Reading a mixed-charge helical surface with a nanobody

The target is a SnoaL-like domain-containing protein from Frankiaceae, and the binder is a nanobody. The site poses a problem of mixed chemistry. Helices and loops bring many acidic side chains to the surface, a few basic ones sit among them, and small greasy patches of alanine, leucine and proline lie in between. A binder has to answer the charges without burying a polar group that has no partner, and it has to fill shallow hydrophobic ground at the same time. Every structure and every verdict below is computed; no affinity has been measured.

Target sequence: MSSPVGRNDIVVGAGADPAGADTIVELLTLGLSAWTERDADRRRKILADCCAPDVVYVSPLGAATGLDQFTDLIGEVQRGYPGYRPVRTTAIDLHHRNARLEWAFRDSAGRTTLTGLDILVFSDEPLIVAMTAFFGPTPPIRYTYGSVGLPR

Starting nanobody: QVQLVESGGGLVQAGGSLRLSCAASGSISSINRMGWYRQAPGKERELVAAISSSGRIFYADSVKGRFTISRDNAKNTVYLQMNSLKPEDTAVYYCNFYDFGGYKGSGPSGRYWGKGTPVTVSS

Modelled complex:
């Protein structure tokens, strides 16, 4: 097993209990696995194990509320990126009940075709209640003023 | 209507054991998550343990290693084996069933609570 899952894969910040870290890593690992499960019934069961039933997902691809819509949205993404799988590329950064992480979609040759950042919110159960995703590299500042720099 | 019937609470000496059970009946489409919460006087209700339909388990840190949750899907029943009980485990224990509904299936979804069963651990 060479998974990066474990305490070294998570930074536990303010308002979060270090003893709960393994559970958060497990939830996020399970949630990521839904993106490679092609059977809609099995994908929904995966999501039900890590998400609240009224979970909200929002990304540039659209919005989903609830397990059924989220299951269907993931299926649409899979059809647009056949054979691709997401890989988490950063540690999980956790404070209170919020987490951020980055990921990449990689093909069978290991080439990255899409990257992104997820922000997640958890309940006290814990379950994922919200996911907001941004795609692509964080946009650089192109024009600044004063002490933060000058335009290039 | 889903009805939850709890049993197994009571008074026990510190270091002792109790086994709680909670069965669901009525119109059930699918029970995705079963769990136990507790509330001590003057405190907020807290999650103690939960188990999903696939067998994934969560324990609060305060009970890890001492409590064991299990479920019997055929009977729609959840159990909590509580060992090495401490006075700080004294609380009313509530079972909770979370019916997430089936994928595009019929029937209601909902979250159901038992009436609670008191547990008192004397020192």
């Amino acid at each position: 097993m060479s998974s990066p899952v474990g305490r070294n894969d998570i930074v536990v910040g303010a308002g979060a209990d270090p003893a709960g870290a393994d559970t958060i890593v497990e939830l996020l690992t399970l949630g990521l696995s839904a993106w490679t499960e092609r059977d809609a019934d099995r994908r929904r069961k995966i999501l039900a194990d890590c998400c609240a039933p009224d979970v909200v997902y929002v990304s540039p691809l659209g919005a989903a509320t609830g397990l059924d819509q989220f299951t269907d949205l993931i299926g649409e993404v899979q059809r647009g990126y056949p054979g691709y799988r997401p890989v988490r590329t950063t540690a999980i950064d956790l404070h209170h009940r919020n987490a951020r992480l980055e990921w990449a979609f990689r093909d069978s040759a290991g080439r990255t075709t899409l990257t992104g950042l997820d922000i997640l919110v958890f309940s006290d159960e814990p379950l994922i209640v919200a996911m907001t995703a941004f795609f692509g590299p964080t946009p650089p500042i192109r024009y600044t003023y004063g002490s933060v720099g000058l335009p290039r | 209507q889903v009805q939850l019937v709890e049993s197994g609470g009571g008074l026990v000496q510190a270091g002792g054991s109790l086994r709680l059970s909670c069965a669901a009946s009525g119109s059930i489409s699918s029970i995705n998550r079963m769990g136990w919460y507790r509330q001590a006087p003057g405190k907020e209700r807290e999650l103690v343990a939960a188990i999903s339909s696939s067998g994934r388990i969560f324990y609060a840190d305060s009970v890890k290693g001492r409590f064991t949750i299990s479920r019997d899907n055929a009977k729609n029943t959840v159990y909590l084996q509580m060992n090495s009980l401490k006075p700080e485990d004294t609380a009313v224990y509530y079972c909770n069933f979370y019916d997430f509904g089936g994928y595009k299936g019929s029937g209601p979804s909902g979250r159901y609570w038992g009436k609670g069963t008191p547990v008192t651990v004397s020192s």

Residues are numbered sequentially along each chain as shown, not by an antibody scheme. On the target, the acidic residues include Glu26, Asp41, Asp49, Asp68, Asp72 and Glu125, while Arg44 and Lys45 are basic. The starting nanobody spreads over this surface with all three CDR loops. Each round below tests a substitution on the current lead, which at first is the starting design.

The first round is G101Q, in CDR3. Gly101 has no side chain to offer, but its backbone hydrogen-bonds to the target's Arg44. The predicted effect of the substitution is negative, and the starting design stays in the lead. The variant's modelled pose is too uncertain to show what Gln101 touches. One plausible reason is size: glutamine puts a long side chain where there was none.

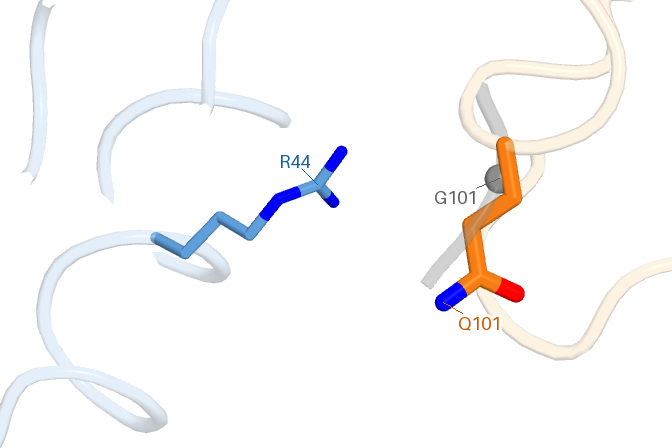
G101Q in close-up near the target's Arg44, with the old side chain in gray, the new one in orange and the target in blue. Dashes in these pictures mark polar contacts in a single prediction; the text counts only contacts that most of the models share.

Next comes Y103F, also in CDR3. Tyr103 packs against the target's Ala40, Asp41, Arg44, Asp68 and Thr71, and hydrogen-bonds to Asp72. Replacing it with phenylalanine is predicted to destabilize the complex, so the lead is unchanged. No reliable set of new contacts can be read from the model. Phenylalanine keeps the aromatic ring but lacks the hydroxyl, so the lost hydrogen bond to Asp72 is the likely cost.

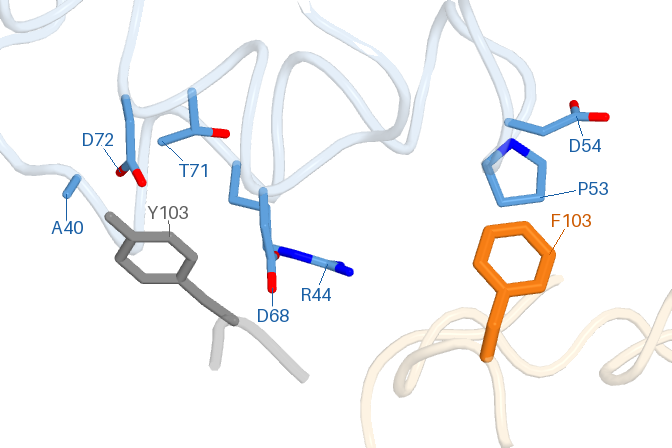
Y103F, laid onto the earlier design's pose, beside target residues including Arg44, Asp68, Thr71 and Asp72.

The third round is R111Q, towards the end of CDR3. Arg111 forms a salt bridge with the target's Glu125. The predicted effect of glutamine here is negative, and the substitution is not kept. The interface of the variant is not modelled with confidence. Glutamine is polar but uncharged, so it cannot replace the salt bridge, which probably accounts for the drop.

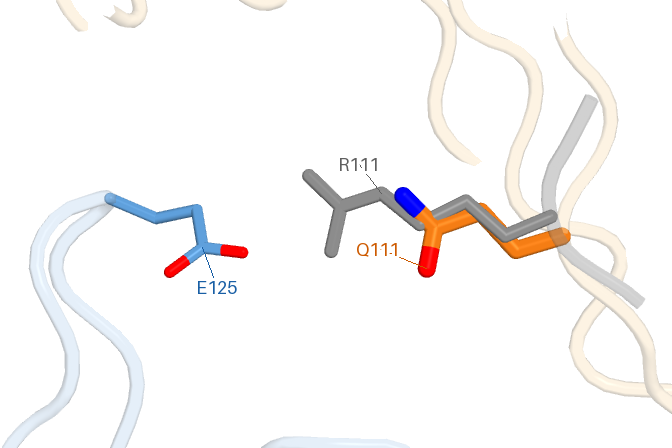
R111Q in close-up with the target's Glu125.

K104L follows, one position along from Tyr103. Lys104 makes two kinds of contact: its backbone hydrogen-bonds to the target's Asp68, and its side chain forms a salt bridge with Asp72. The leucine variant is predicted to destabilize the complex, and the lead stands. Its contacts cannot be settled from the model. Leucine has no charge to offer Asp72, a likely handicap beside two acidic residues.

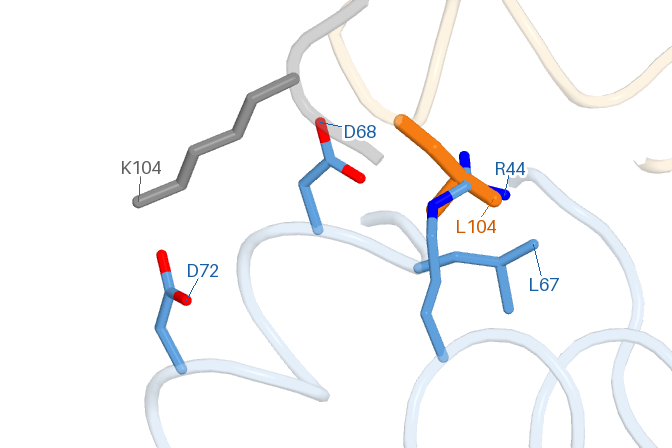
K104L, laid onto the earlier design's pose, near the target's Arg44, Leu67, Asp68 and Asp72.

The fifth round moves to CDR2 with S54G. Ser54 hydrogen-bonds to the target's Asp49. Against the current lead, the predicted effect is negative, and Ser54 is retained. The model gives no dependable view of the variant's interface. Glycine has no hydroxyl, so the side chain's polar contact with Asp49 is presumably what goes missing.

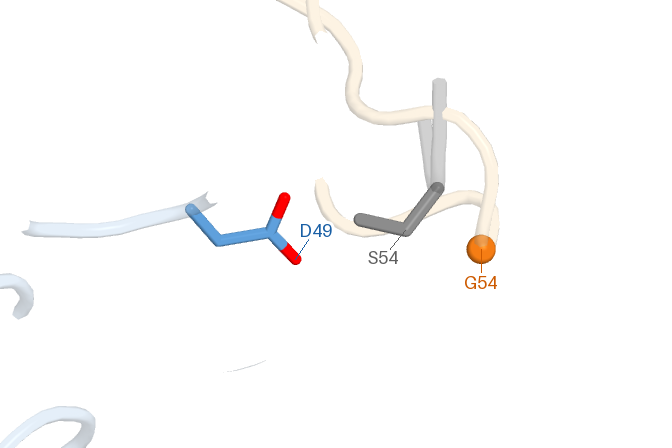
S54G in close-up with the target's Asp49.

In CDR1, the next substitution is N32I. Asn32 sits at the edge of the interface and makes only marginal contact with the target's Ala48. Isoleucine is predicted to destabilize the complex, leaving the lead as it was. The variant's placement is too unsure to interpret, and the slight contact of Asn32 does not explain the result. The swap does trade a polar side chain for a greasy one, but whether that matters here is open.

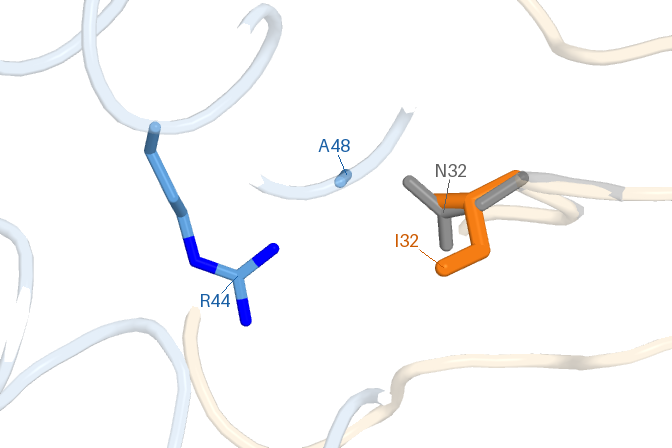
N32I, laid onto the earlier design's pose, near the target's Arg44 and Ala48.

R111S returns to the arginine that pairs with the target's Glu125, this time with a short side chain. The predicted effect is again negative, and the lead does not change. As with glutamine, the modelled contacts are not trustworthy. Serine, too, is uncharged, so both replacements at this position fit the idea that Glu125 favors a positive partner.

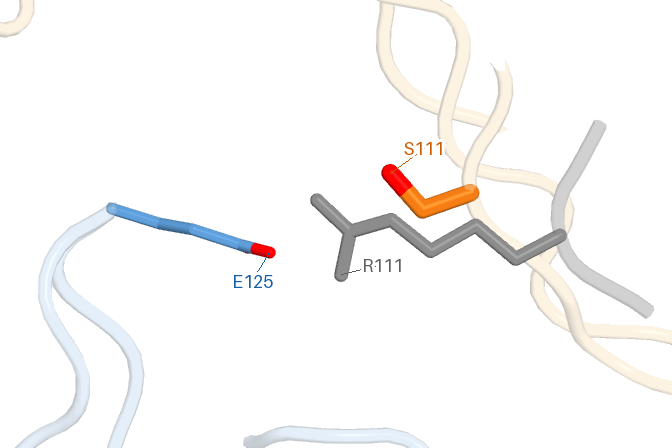
R111S in close-up with the target's Glu125.

Y103L is a second test of the tyrosine that packs across Ala40, Asp41, Arg44, Asp68 and Thr71 and hydrogen-bonds to Asp72. The substitution is predicted to destabilize the complex and is dropped. What Leu103 would touch remains unclear. Leucine is hydrophobic but has neither the aromatic ring nor the hydroxyl, so it probably gives up part of the packing as well as the polar contact.

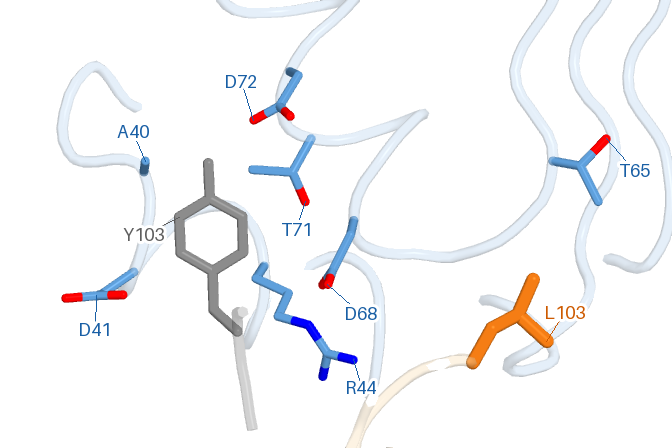
Y103L, laid onto the earlier design's pose, among target residues including Ala40, Arg44, Asp68 and Asp72.

K104P revisits the lysine with the backbone hydrogen bond to Asp68 and the salt bridge to Asp72. The predicted effect of proline is negative, and Lys104 stays. Again the variant's pose does not support a reading of its contacts. Like leucine, proline carries no charge for Asp72, which is the simplest explanation that covers both variants.

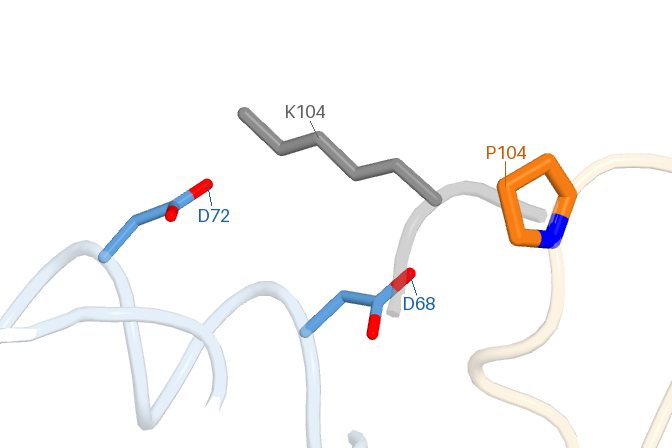
K104P, laid onto the earlier design's pose, near the target's Asp68 and Asp72.

P108R is the substitution in the tenth round. Pro108 lies in CDR3 but has no lasting contact with the target. Arginine here is predicted to stabilize the complex by a large margin, so P108R is carried forward and becomes the current lead. Arg108 itself still makes no steady contact with the target. The visible gain is next door, where the binder's Ser109 now packs against the target's Pro53. That one contact hardly explains so large a shift, and the cause is best left open.

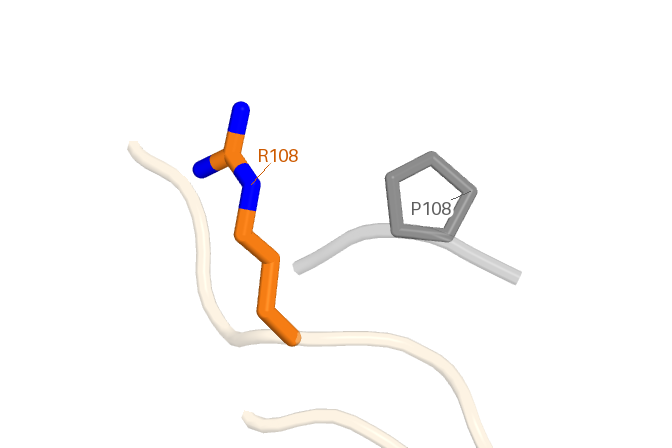
P108R with the old binder laid onto the new pose; no target residue is close enough to be drawn.

With Arg108 in place, the next substitution is Y98N, at the start of CDR3. Tyr98 packs on the target's Pro53. Compared with the new lead, the predicted effect is strongly negative, and Tyr98 is kept. The model does not place the variant's interface reliably. Asparagine is smaller, more polar and not aromatic, so it is likely a poor match for the proline surface that tyrosine covers.

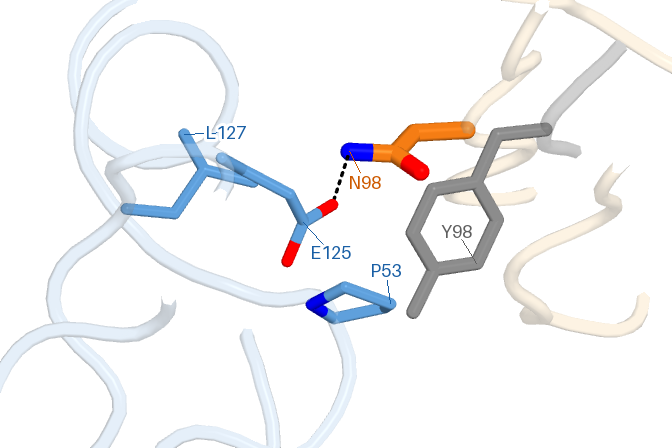
Y98N in close-up with the target's Pro53, Glu125 and Leu127.

R56H turns to CDR2. In the current lead, Arg56 forms a salt bridge with the target's Glu26 and packs on Leu30 and Asp49. Histidine is predicted to destabilize the complex, and the lead is unchanged. This time the new contacts can be read: His56 still packs on Asp49, but the salt bridge with Glu26 and the packing on Leu30 are gone. The shorter side chain, with its weaker positive character, probably cannot do both jobs.

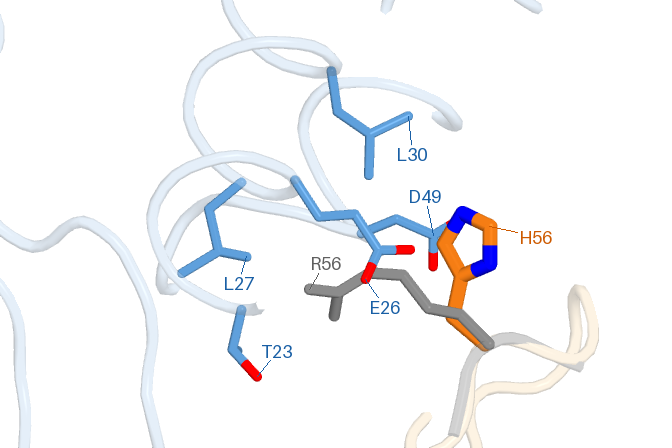
R56H in close-up with target residues including Glu26, Leu30 and Asp49.

S52T is a small change nearby. Ser52, like Ser54, hydrogen-bonds to the target's Asp49. The predicted effect is negative, and strongly so, which leaves Ser52 in place. No confident contacts emerge for Thr52. Threonine keeps the hydroxyl and adds a methyl group, so loss of polarity is not the obvious culprit; the extra bulk may be, though the contacts do not prove it.

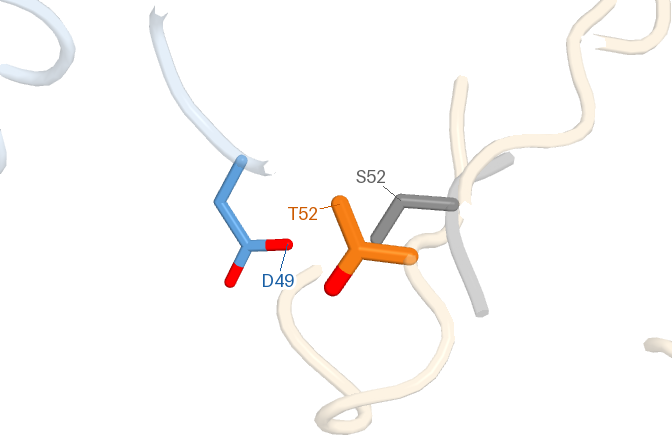
S52T in close-up with the target's Asp49.

Y103R brings a charged side chain to the position where Tyr103 packs on Ala40, Asp41, Arg44, Asp68 and Thr71 and hydrogen-bonds to Asp72. Despite the acidic residues nearby, it is predicted to destabilize the complex strongly, and the lead holds. The model leaves the contacts of Arg103 unresolved. Arginine can form polar contacts but has no aromatic ring, and it brings a positive charge close to the target's Arg44; either could count against it.

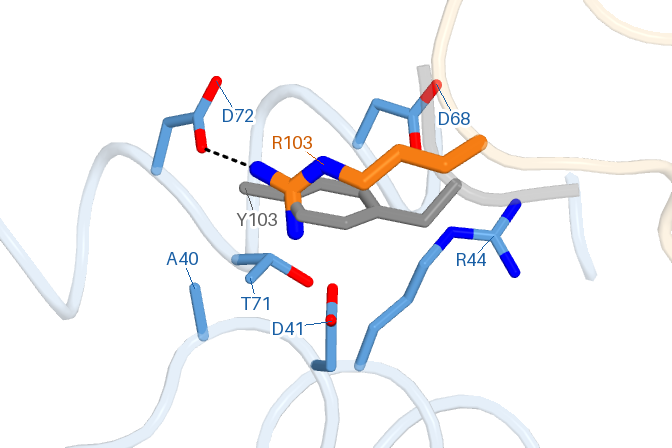
Y103R in close-up with target residues including Asp41, Arg44, Asp68 and Asp72.

Y103V places a small hydrophobic side chain at the same spot, in place of the tyrosine's broad packing and its hydrogen bond to Asp72. The predicted effect is strongly negative, and the substitution is not carried forward. The variant's contacts are too uncertain to list. Valine lacks the ring, the size and the hydroxyl, so it probably leaves much of this surface uncovered.

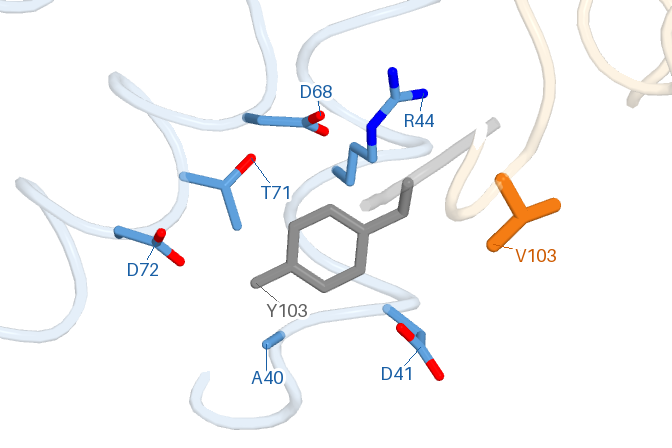
Y103V in close-up with target residues including Ala40, Arg44, Thr71 and Asp72.

I31D takes the series back to CDR1. Ile31, next to Asn32, makes no steady contact with the target in the current lead. Aspartate is predicted to stabilize the complex by a large margin, and I31D joins P108R in a new lead. Asp31 now forms salt bridges with the target's Arg44 and Lys45 and packs on Ala48. Here the contacts do suggest a reason: a negative side chain meets two positive ones where an uncharged residue had gained no hold.

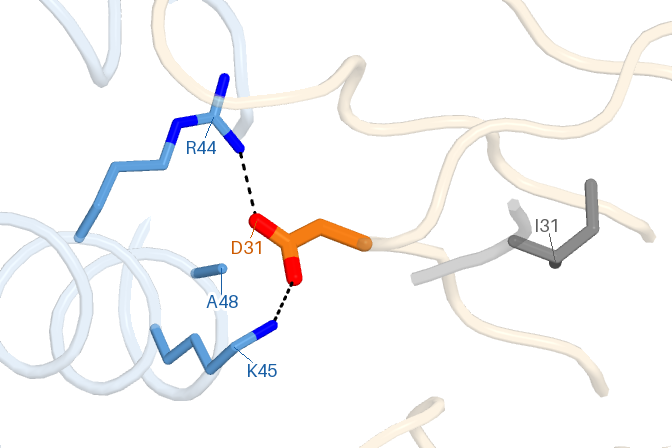
I31D with the old binder laid onto the new pose, near the target's Arg44, Lys45 and Ala48.

That lead is the overall best. It carries two substitutions, P108R and I31D, and is predicted to be far better than the starting nanobody, although its modelled interface earns only moderate confidence.

Final nanobody: QVQLVESGGGLVQAGGSLRLSCAASGSISSDNRMGWYRQAPGKERELVAAISSSGRIFYADSVKGRFTISRDNAKNTVYLQMNSLKPEDTAVYYCNFYDFGGYKGSGRSGRYWGKGTPVTVSS

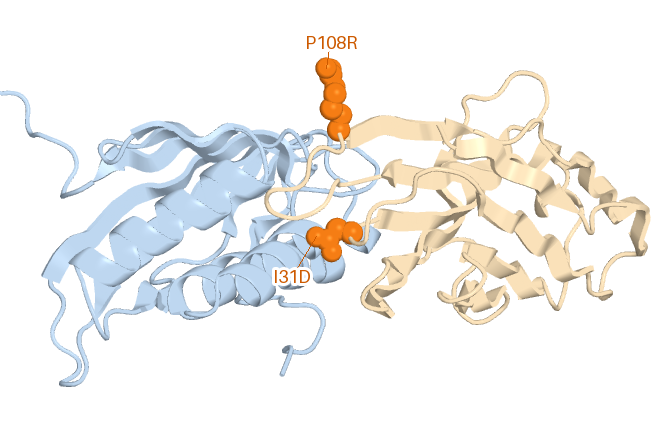
The whole final complex, with the target in pale blue, the binder in pale orange and the side chains that differ from the start as orange spheres.

Taken together, the predictions favor a binder that matches charge locally. The target's Arg44 and Lys45 want a negative side chain, which Asp31 supplies. Glu125 and Glu26 want positive ones, supplied by Arg111 and Arg56; neutral replacements at 111, and histidine at 56, are all predicted to be worse. A lysine at 104 is also favored over leucine or proline, but its salt bridge to Asp72 is absent from the final model, so the value of its charge is less certain than that of its backbone bond to Asp68.

Position 103 wants an aromatic ring and a hydroxyl together. Phenylalanine, leucine, arginine and valine each lack at least one of these, and all four are predicted to be worse. Tyr98 suits the proline surface at Pro53, where a small polar residue does not. Around Asp49, small hydroxyl side chains at 52 and 54 are favored, and even threonine at 52 is disfavored. Gly101 is best left without a side chain, as far as the one variant tried can show.

What to avoid, then, is removing a charge that has an opposite partner, trimming the tyrosines, or adding bulk where a small residue already fits. Two results call for more caution: the contacts explain neither the benefit of Arg108 nor the penalty for isoleucine at 32. The final model also leaves the binder's Asp61 close to the target's Asp17, a pairing of like charges that no round tests.